Researcher: The target is a DRBM domain-containing protein from Pleurotus, or possibly one domain of it: MPGPPGYNYNSYKRAVHNWGQENGRNIVYETTPSGPASHQVWSCMIYVDGIPGFTGLASAYSKSGAEEAAATQFWAHRDTYA
The starting antibody Fv is: VH: QVQLVQSGAEVKKPGSSVKVSCKASGGSLSNEVVSWVRQAPGQGLEWMGWIVPIFGRTNYAQKFQGRVIITADESSNTAYMELNSLKSEDTAVYYCAKVDAGADPTSPPSYSNPLDIWGQGTMVTVSS VL: DIVLTQTPLSLPVSLGDQASISCRSSQSVLSKNGRTFIHWYLQKPGQSPKLLIYKISNRFSGVPDRFSGSGSGTDFTLKISRVEAEDLGVYFCSQLRSGGIYTFGAGTKLELK

This is the structural model for those sequences.
Amino acid sequence: MPGPPGYNYNSYKRAVHNWGQENGRNIVYETTPSGPASHQVWSCMIYVDGIPGFTGLASAYSKSGAEEAAATQFWAHRDTYA
Amino acid sequence: QVQLVQSGAEVKKPGSSVKVSCKASGGSLSNEVVSWVRQAPGQGLEWMGWIVPIFGRTNYAQKFQGRVIITADESSNTAYMELNSLKSEDTAVYYCAKVDAGADPTSPPSYSNPLDIWGQGTMVTVSS
Amino acid sequence: DIVLTQTPLSLPVSLGDQASISCRSSQSVLSKNGRTFIHWYLQKPGQSPKLLIYKISNRFSGVPDRFSGSGSGTDFTLKISRVEAEDLGVYFCSQLRSGGIYTFGAGTKLELK
């Protein structure tokens, strides 16, 4: 999945990582699977300086997909964290 | 809208433990942060800790580290606060409260969201 | 760590008075971004606390416009333009800071003279 339009990143997770460095914010992803092994759903929450970021909660059928979905939501609301 | 209903009042002896429940209705706790706050008689509010139920992640106030255990059971939509090694100073009303990402639907979400929904409180009395 | 100091601790008023409650943080929050979010709660007699003002100046849903919040840096104020009987109770300021730590002020009791 490509990164945010108008930026030189190839994923939202990369963009959020660099945003954290640029703004001096600690970004941590936490993921967990649920459901049967044949239909696992992964949930991801992004924490900013140890505070749960509700805009970063997302789910997908893979760990990396959940992280990218969470990063996409975080990116859309990143100005509220700056 | 989520509502939080807590377990009933308890009378405990020093040295024992108490476990207070906080059951949600009208919404799931899985996507929330649940905080526990206490209030001694005639005193102010004191934050004890929070849990993110979907992950089981907790954060405890330093004062309670080692004595408090906050848990959640997703199947019953209930959070719990257990306080061990009770002392008379632990006599208080114990509240659960949650953070709502959309405390104002016209405002964007923020990591600093307030405690918008509070349980009714549980009186815990510690006496000999 | 962070201390929120509320003044006054008791504020006797007559109905219709203007009321002003102060909350002072012992230090500015995060030095890197300097952002501080103070919330205000009202606890009426025999009730749970209820959210009144969030993020310094935003009224929670259903809160009358006679309530306003302001401030910056370390100094924050809650004002009530005309006190009504339903406004009596204890007002708490609070802050959620880096590390996920909540802090509450000691409270200000708004009561009739």
């Amino acid at each position: 999945m490509p990164g945010p339009p108008g930026y030189n990143y190839n994923s939202y997770k990369r963009a959020v990582h660099n945003w954290g460095q640029e703004n001096g914010r600690n970004i941590v992803y936490e993921t967990t699977p649920s459901g049967p092994a044949s239909h696992q759903v992964w949930s991801c929450m992004i924490y900013v300086d140890g505070i749960p970021g509700f805009t970063g909660l997302a789910s997908a059928y893979s760990k990396s997909g959940a992280e990218e979905a969470a990063a996409t939501q975080f990116w859309a609301h990143r100005d509220t964290y700056a | 809208q989520v509502q939080l209903v807590q377990s009933g009042a308890e009378v405990k002896k020093p040295g024992s433990s108490v476990k207070v429940s906080c059951k949600a209705s009208g919404g799931s706790l899985s996507n929330e942060v649940v905080s526990w706050v206490r209030q001694a008689p005639g005193q102010g509010l004191e934050w004890m800790g929070w849990i993110v139920p979907i992950f089981g992640r907790t954060n405890y106030a330093q004062k309670f580290q080692g004595r408090v255990i906050i848990t959640a059971d997703e199947s019953s939509n209930t959070a719990y606060m257990e306080l061990n090694s009770l002392k008379s100073e632990d006599t208080a009303v114990y509240y659960c409260a949650k953070v709502d990402a959309g405390a104002d639907p016209t405002s964007p979400p923020s990591y600093s969201n307030p405690l918008d929904i509070w349980g009714q409180g549980t009186m815990v009395t510690v006496s000999s | 760590d962070i201390v929120l100091t509320q003044t006054p601790l008791s504020l006797p008023v007559s109905l219709g008075d203007q009321a002003s409650i102060s909350c002072r943080s012992s230090q500015s929050v995060l030095s890197k971004n300097g952002r501080t979010f103070i919330h205000w709660y009202l606890q009426k007699p025999g009730q749970s606390p209820k959210l009144l003002i969030y993020k310094i100046s935003n009224r929670f849903s259903g809160v009358p416009d006679r309530f306003s919040g302001s401030g910056s840096g370390t100094d924050f104020t809650l004002k009530i333009s005309r006190v009504e009987a339903e406004d009596l109770g204890v007002y708490f300021c609070s802050q959620l800071r880096s590390g996920g730590i909540y802090t509450f002020g000691a409270g200000t009791k708004l009561e009739l003279k």
Where do they meet?

Modeller: Antibody residues are marked VH or VL and numbered sequentially along each chain; unmarked residues are the target's. The site spans strands carrying E30 to T32, S43 to M45, Y47 and L57, a loop from D49 to T55, and residues around Y81. CDR-H2 lies on the strands, while CDR-H1, H3 and L3 meet the loop. Every structure and binding effect here comes from computation, with nothing measured.

Researcher: The first trial combines VH V52Y and VL L30V. How does it compare with the start?

Modeller: It ranks lower, with no reliable pose. VH V52 in CDR-H2 rests on P52, where tyrosine may be too bulky. VL L30 has no steady contact, but its change could contribute.

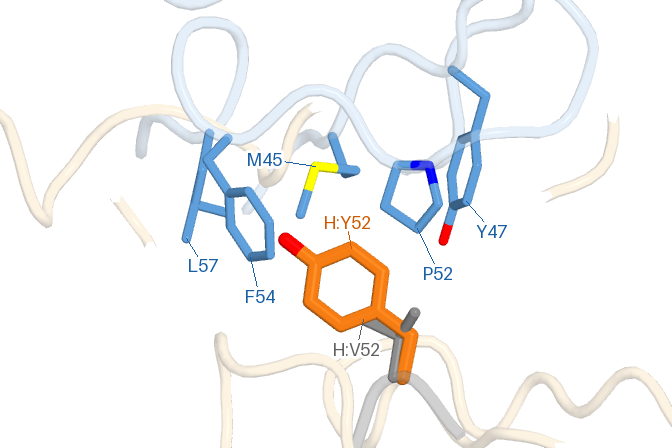
VH V52Y near M45, P52 and F54, with the old side chain gray, the new one orange and target residues blue. Only one of the repeated predictions is pictured each time, with dashes for its possible hydrogen bonds; the text goes by what most predictions agree on, which may be fewer bonds.

Researcher: What about VH R57Y with VL N33S?

Modeller: Predicted affinity is far lower, and the pose becomes uncertain. VH R57 in CDR-H2 lies against Y47 and forms a salt bridge with E30, which neutral tyrosine cannot do. VL N33 in CDR-L1 only grazes the target, so the arginine's loss seems the likelier cause.

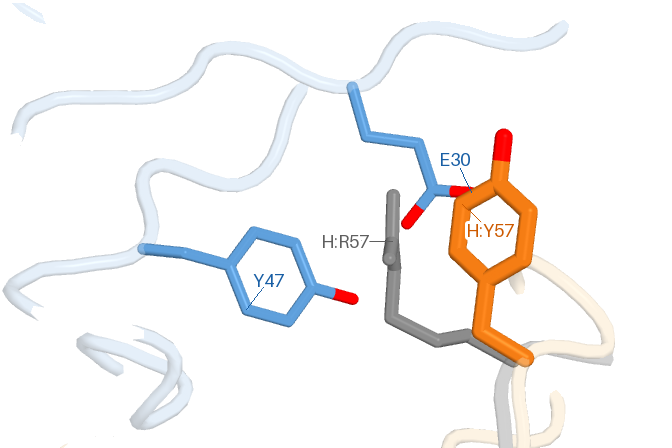
VH R57Y beside E30 and Y47.

Researcher: And VH F55I with VL G100K?

Modeller: The pair is predicted to be very damaging, leaving no dependable pose. VH F55 spreads across E30 to T32, S43 to M45 and L57, and branched isoleucine may cover that surface less well than a flat ring. Lysine might also crowd CDR-L3, where VL G100 skims D49 to I51.

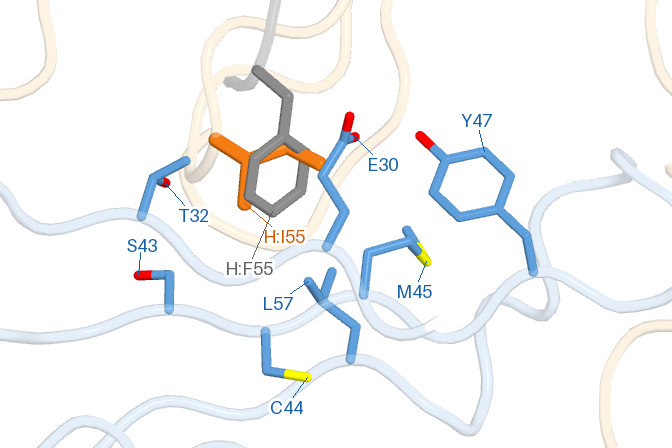
VH F55I over E30, T32, M45 and L57.

Researcher: Suppose VH F55W comes with VH R57D.

Modeller: The modelled interface deteriorates sharply, and placement is unreliable. Tryptophan may be too large for the strand patch, while aspartate would put a negative charge by E30 in place of the salt bridge.

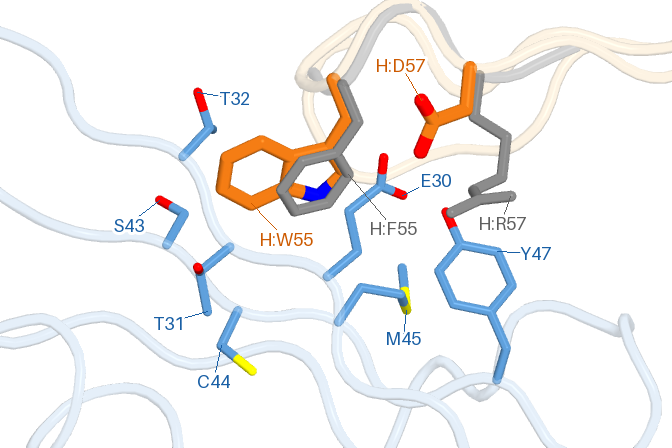
VH F55W and VH R57D near E30, M45 and Y47.

Researcher: How does VH I54L with VL N33K fare?

Modeller: It is predicted to be helpful and becomes the working design. VH L54 still brushes T32 and S43 and now reaches L57, while nearby VH V52 gains contact with M45. The longer VL K33 settles against A82. Closer packing at either end could explain the gain.

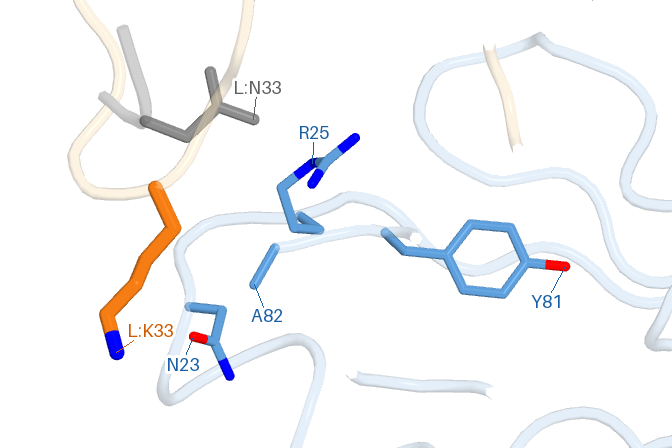
VL N33K near N23, R25, Y81 and A82.

Researcher: Does VH V33I with VL S98V make a difference?

Modeller: The pair is predicted to be tolerated, ranking about level, and is not kept. VH I33 in CDR-H1 meets P52 and F54 just as valine does. VL V98 presses closer to D49 than serine, but offers that acid no polar partner.

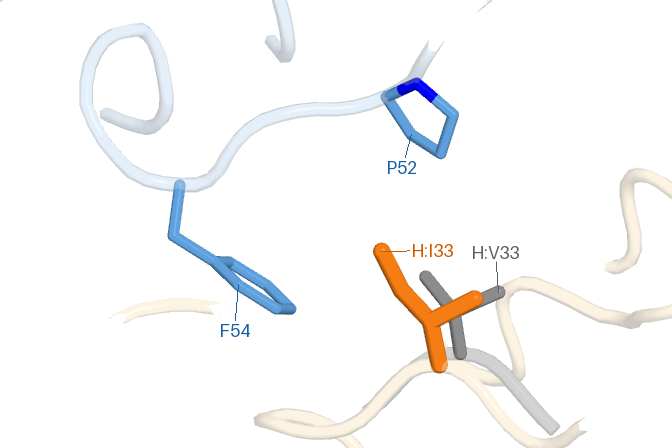
VH V33I beside P52 and F54.

Researcher: What of VH P109S with VL G99H?

Modeller: Predicted affinity is lower. VH P109 in CDR-H3 contacts T55 and makes a backbone hydrogen bond to T80, whereas serine merely skims the surface. VL H99 loses glycine's backbone hydrogen bond with D49, and VH V52 leaves M45. Proline's rigidity and glycine's freedom may each help position their loops.

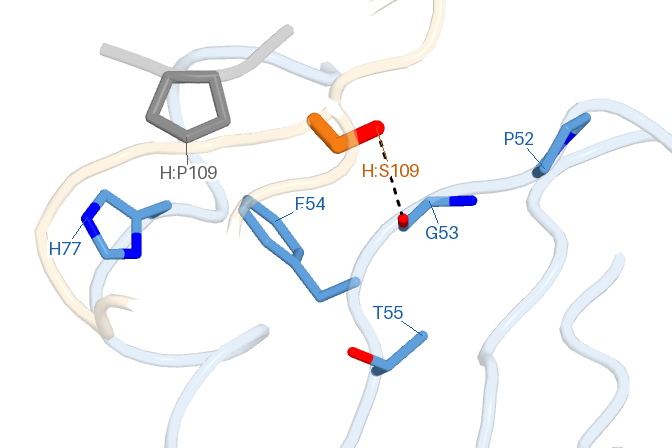
VH P109S near F54, T55 and H77.

Researcher: Take VH F55Y with VL G99K.

Modeller: This ranks far lower, with no trustworthy pose. Tyrosine adds just a hydroxyl, which may lack room or a partner on the strands. Lysine could also disturb the backbone bond from VL G99 to D49.

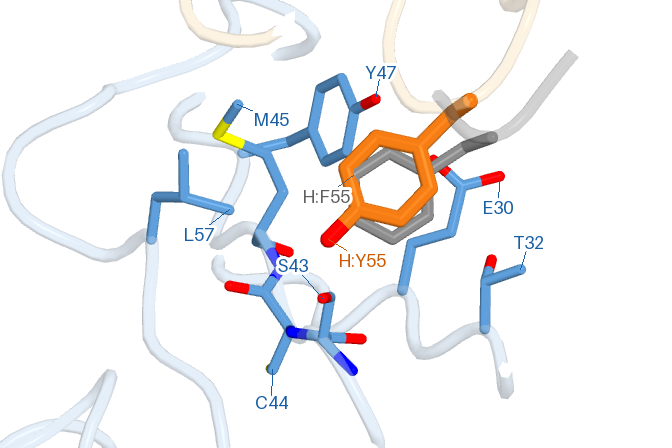
VH F55Y over E30, T32, S43 and M45.

Researcher: And VH V33T with VL G100F?

Modeller: They are predicted to be harmful. VL F100 gains packing against I51 and P52, but the more polar VH T33 hardly reaches P52 and F54, and VH W50 loses P52. The new contact apparently fails to make up for those lost.

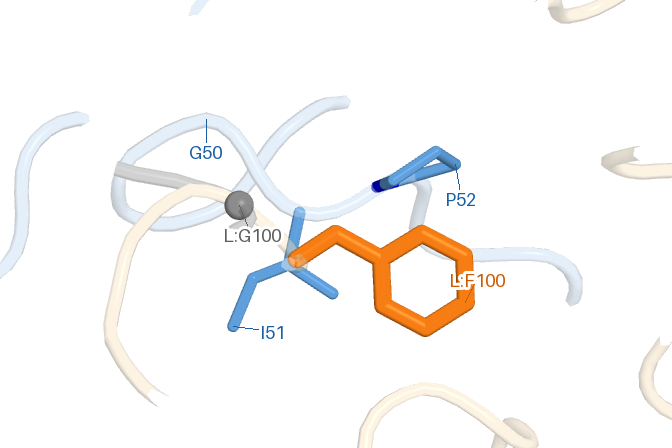
VL G100F beside G50, I51 and P52.

Researcher: How about VH E32Q with VH V33I?

Modeller: The modelled interface improves, and both changes join the working design. VH Q32 only grazes F54, as glutamate does, and VH I33 keeps P52 and F54, so the contacts do not explain it. Removing a charge beside this nonpolar patch may help.

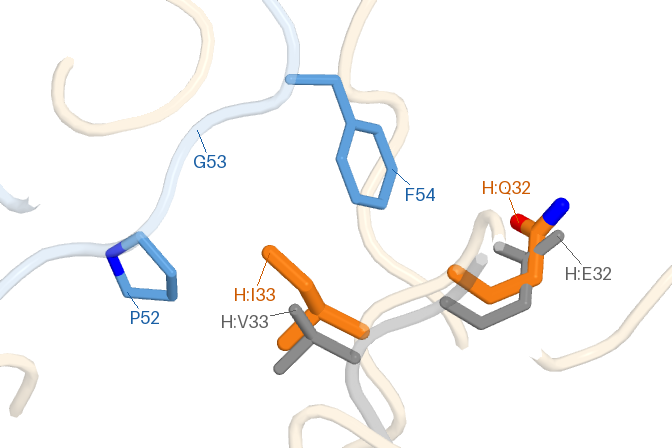
VH V33I and VH E32Q near P52, G53 and F54.

Researcher: What happens with VH R57Y and VH P108F?

Modeller: The design ranks far lower and adopts a different pose. VH Y57 hydrogen-bonds to E30 and contacts Y47 and P52, but the salt bridge is gone. VH F108 meets L57, A58 and S59, where proline has no steady contact. Those additions may simply reflect the shifted pose.

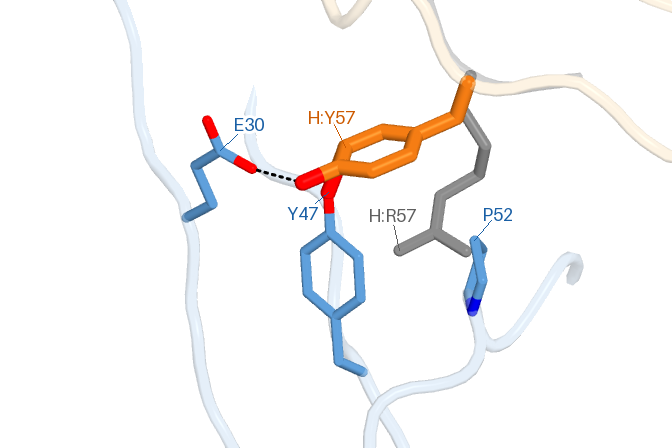
VH R57Y near E30, Y47 and P52.

Researcher: Consider the reversal VH I33V alongside VH P108S.

Modeller: That is predicted to be damaging. VH V33 retains P52 and F54, and neither residue at VH 108 holds a contact. Elsewhere VH V99 gains F54, but VH A101 loses it, and VH R57 packs less against E30. A smaller side chain or a looser CDR-H3 could be responsible.

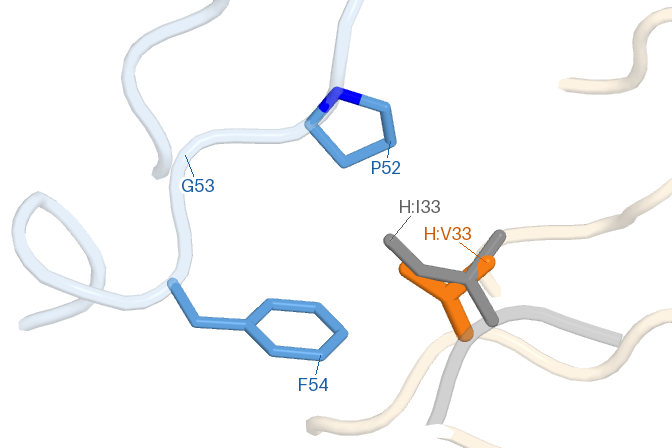
VH I33V beside P52 and F54.

Researcher: What about VH F55H with VH Y111L?

Modeller: Predicted affinity is much lower, and the pose is unresolved. Histidine offers the strands a smaller, more polar ring. VH Y111 in CDR-H3 lies against R25, V48 and I51 and hydrogen-bonds to D49, a bond leucine's side chain cannot make.

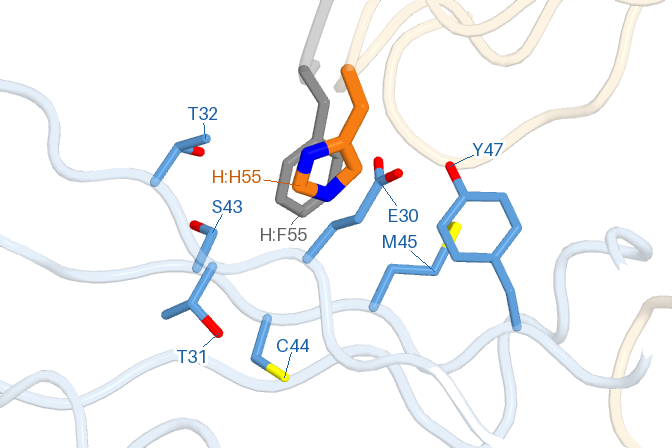
VH F55H over E30, T32, S43 and M45.

Researcher: And VH F55Y with VL K33L?

Modeller: They are predicted to be very harmful, with no convincing pose. Leucine may disturb the contact of VL K33 with A82. However, VH F55Y fares this badly with both of its partner changes, which points toward the hydroxyl.

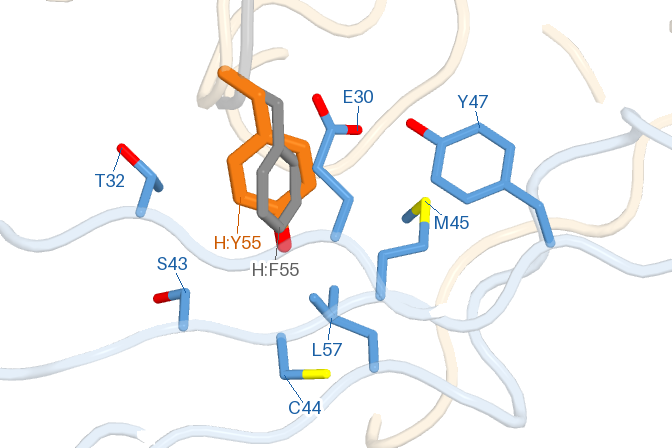
VH F55Y near T32, M45 and Y47.

Researcher: How do VH P105H and VH S110M do?

Modeller: The modelled interface deteriorates. VH M110 reaches I51 and P52, which serine does not, but VH H105 gives up proline's light touch on H77, and VH V52 loses M45. Reshaping CDR-H3 may cost more than the methionine brings.

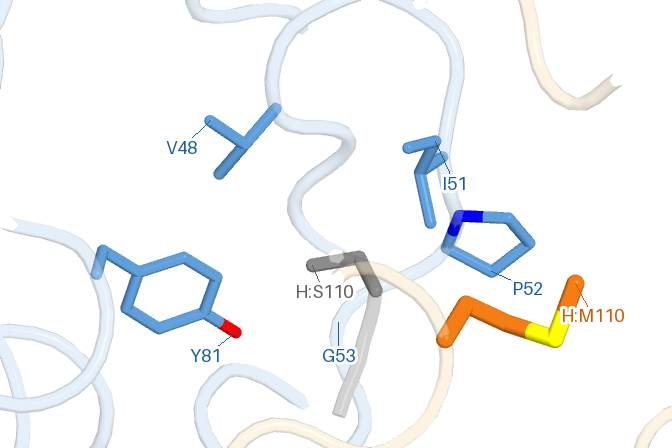
VH S110M near I51, P52 and Y81.

Researcher: What of VH A101W with VH S107Y?

Modeller: They are predicted to be harmless but bring no clear gain, so the working design stands. VH W101 keeps alanine's contact with F54 and adds L57, while VH 107 has no steady contact either way. There seems to be room for bulk here, with little reward.

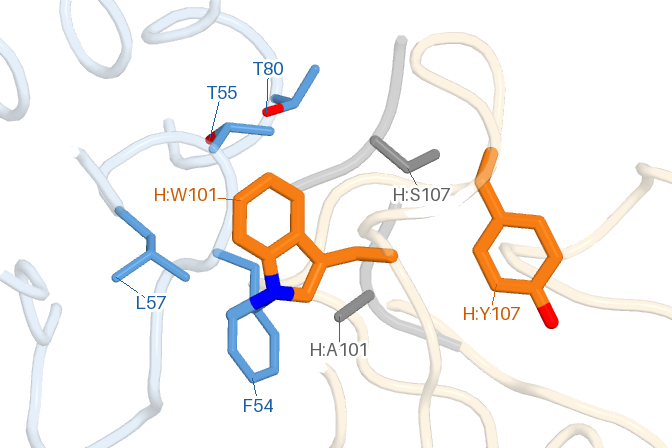
VH A101W and VH S107Y near F54, T55, L57 and T80.

Researcher: And VH V34I with VH P114Y?

Modeller: The pair is predicted to be advantageous and is kept. Neither position steadily touches the target before or after, so direct contacts give no explanation. Better support for CDR-H1 or CDR-H3 is one possibility.

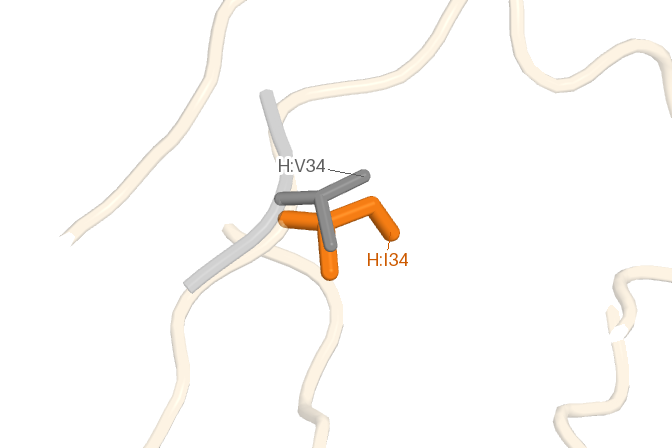
VH V34I, with no target residue close enough to be drawn.

Researcher: Which design is best overall?

Modeller: That one, carrying VH E32Q, V33I, V34I, I54L and P114Y, plus VL N33K. It ranks far higher than the start, with a confidently predicted interface. Its sequence is: VH: QVQLVQSGAEVKKPGSSVKVSCKASGGSLSNQIISWVRQAPGQGLEWMGWIVPLFGRTNYAQKFQGRVIITADESSNTAYMELNSLKSEDTAVYYCAKVDAGADPTSPPSYSNYLDIWGQGTMVTVSS VL: DIVLTQTPLSLPVSLGDQASISCRSSQSVLSKKGRTFIHWYLQKPGQSPKLLIYKISNRFSGVPDRFSGSGSGTDFTLKISRVEAEDLGVYFCSQLRSGGIYTFGAGTKLELK

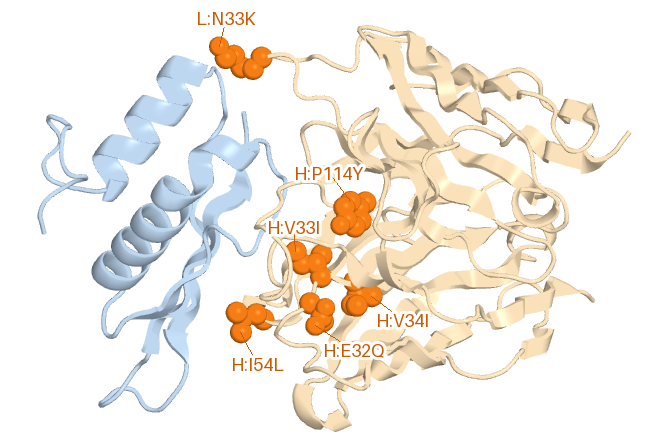
The final complex, with the target pale blue, the binder pale orange and side chains differing from the start as orange spheres.

Researcher: So what does this target want from a binder?

Modeller: Changes come in pairs, so single-residue lessons are inferences. On the strands, the predictions favor phenylalanine at VH 55, with positively charged VH R57 beside it to pair with E30. Aliphatic VH V52 and VH L54 add packing on M45 and L57.

On the loop, they favor nonpolar cover for I51, P52 and F54, supplied by VH I33, VH W50 and VL L96. VH A101, VH Y111, VH N113 and VL G99 hydrogen-bond to that loop's backbone. At the edge, VH P109 meets H77, VL K33 meets N23, and VL R35 bonds to the backbone of Y81 and A82, despite lying near the like charge of R25.

Above all, they favor leaving VH F55 and VH R57 alone, since every variant replacing either ranks far lower. They also argue against bulk at VH 52, polarity at VH 33, and replacing VL G99, VL G100 or the prolines at VH 105, 108 and 109. Extra contacts alone do not reliably raise predicted affinity; the gains come from changes around an intact core.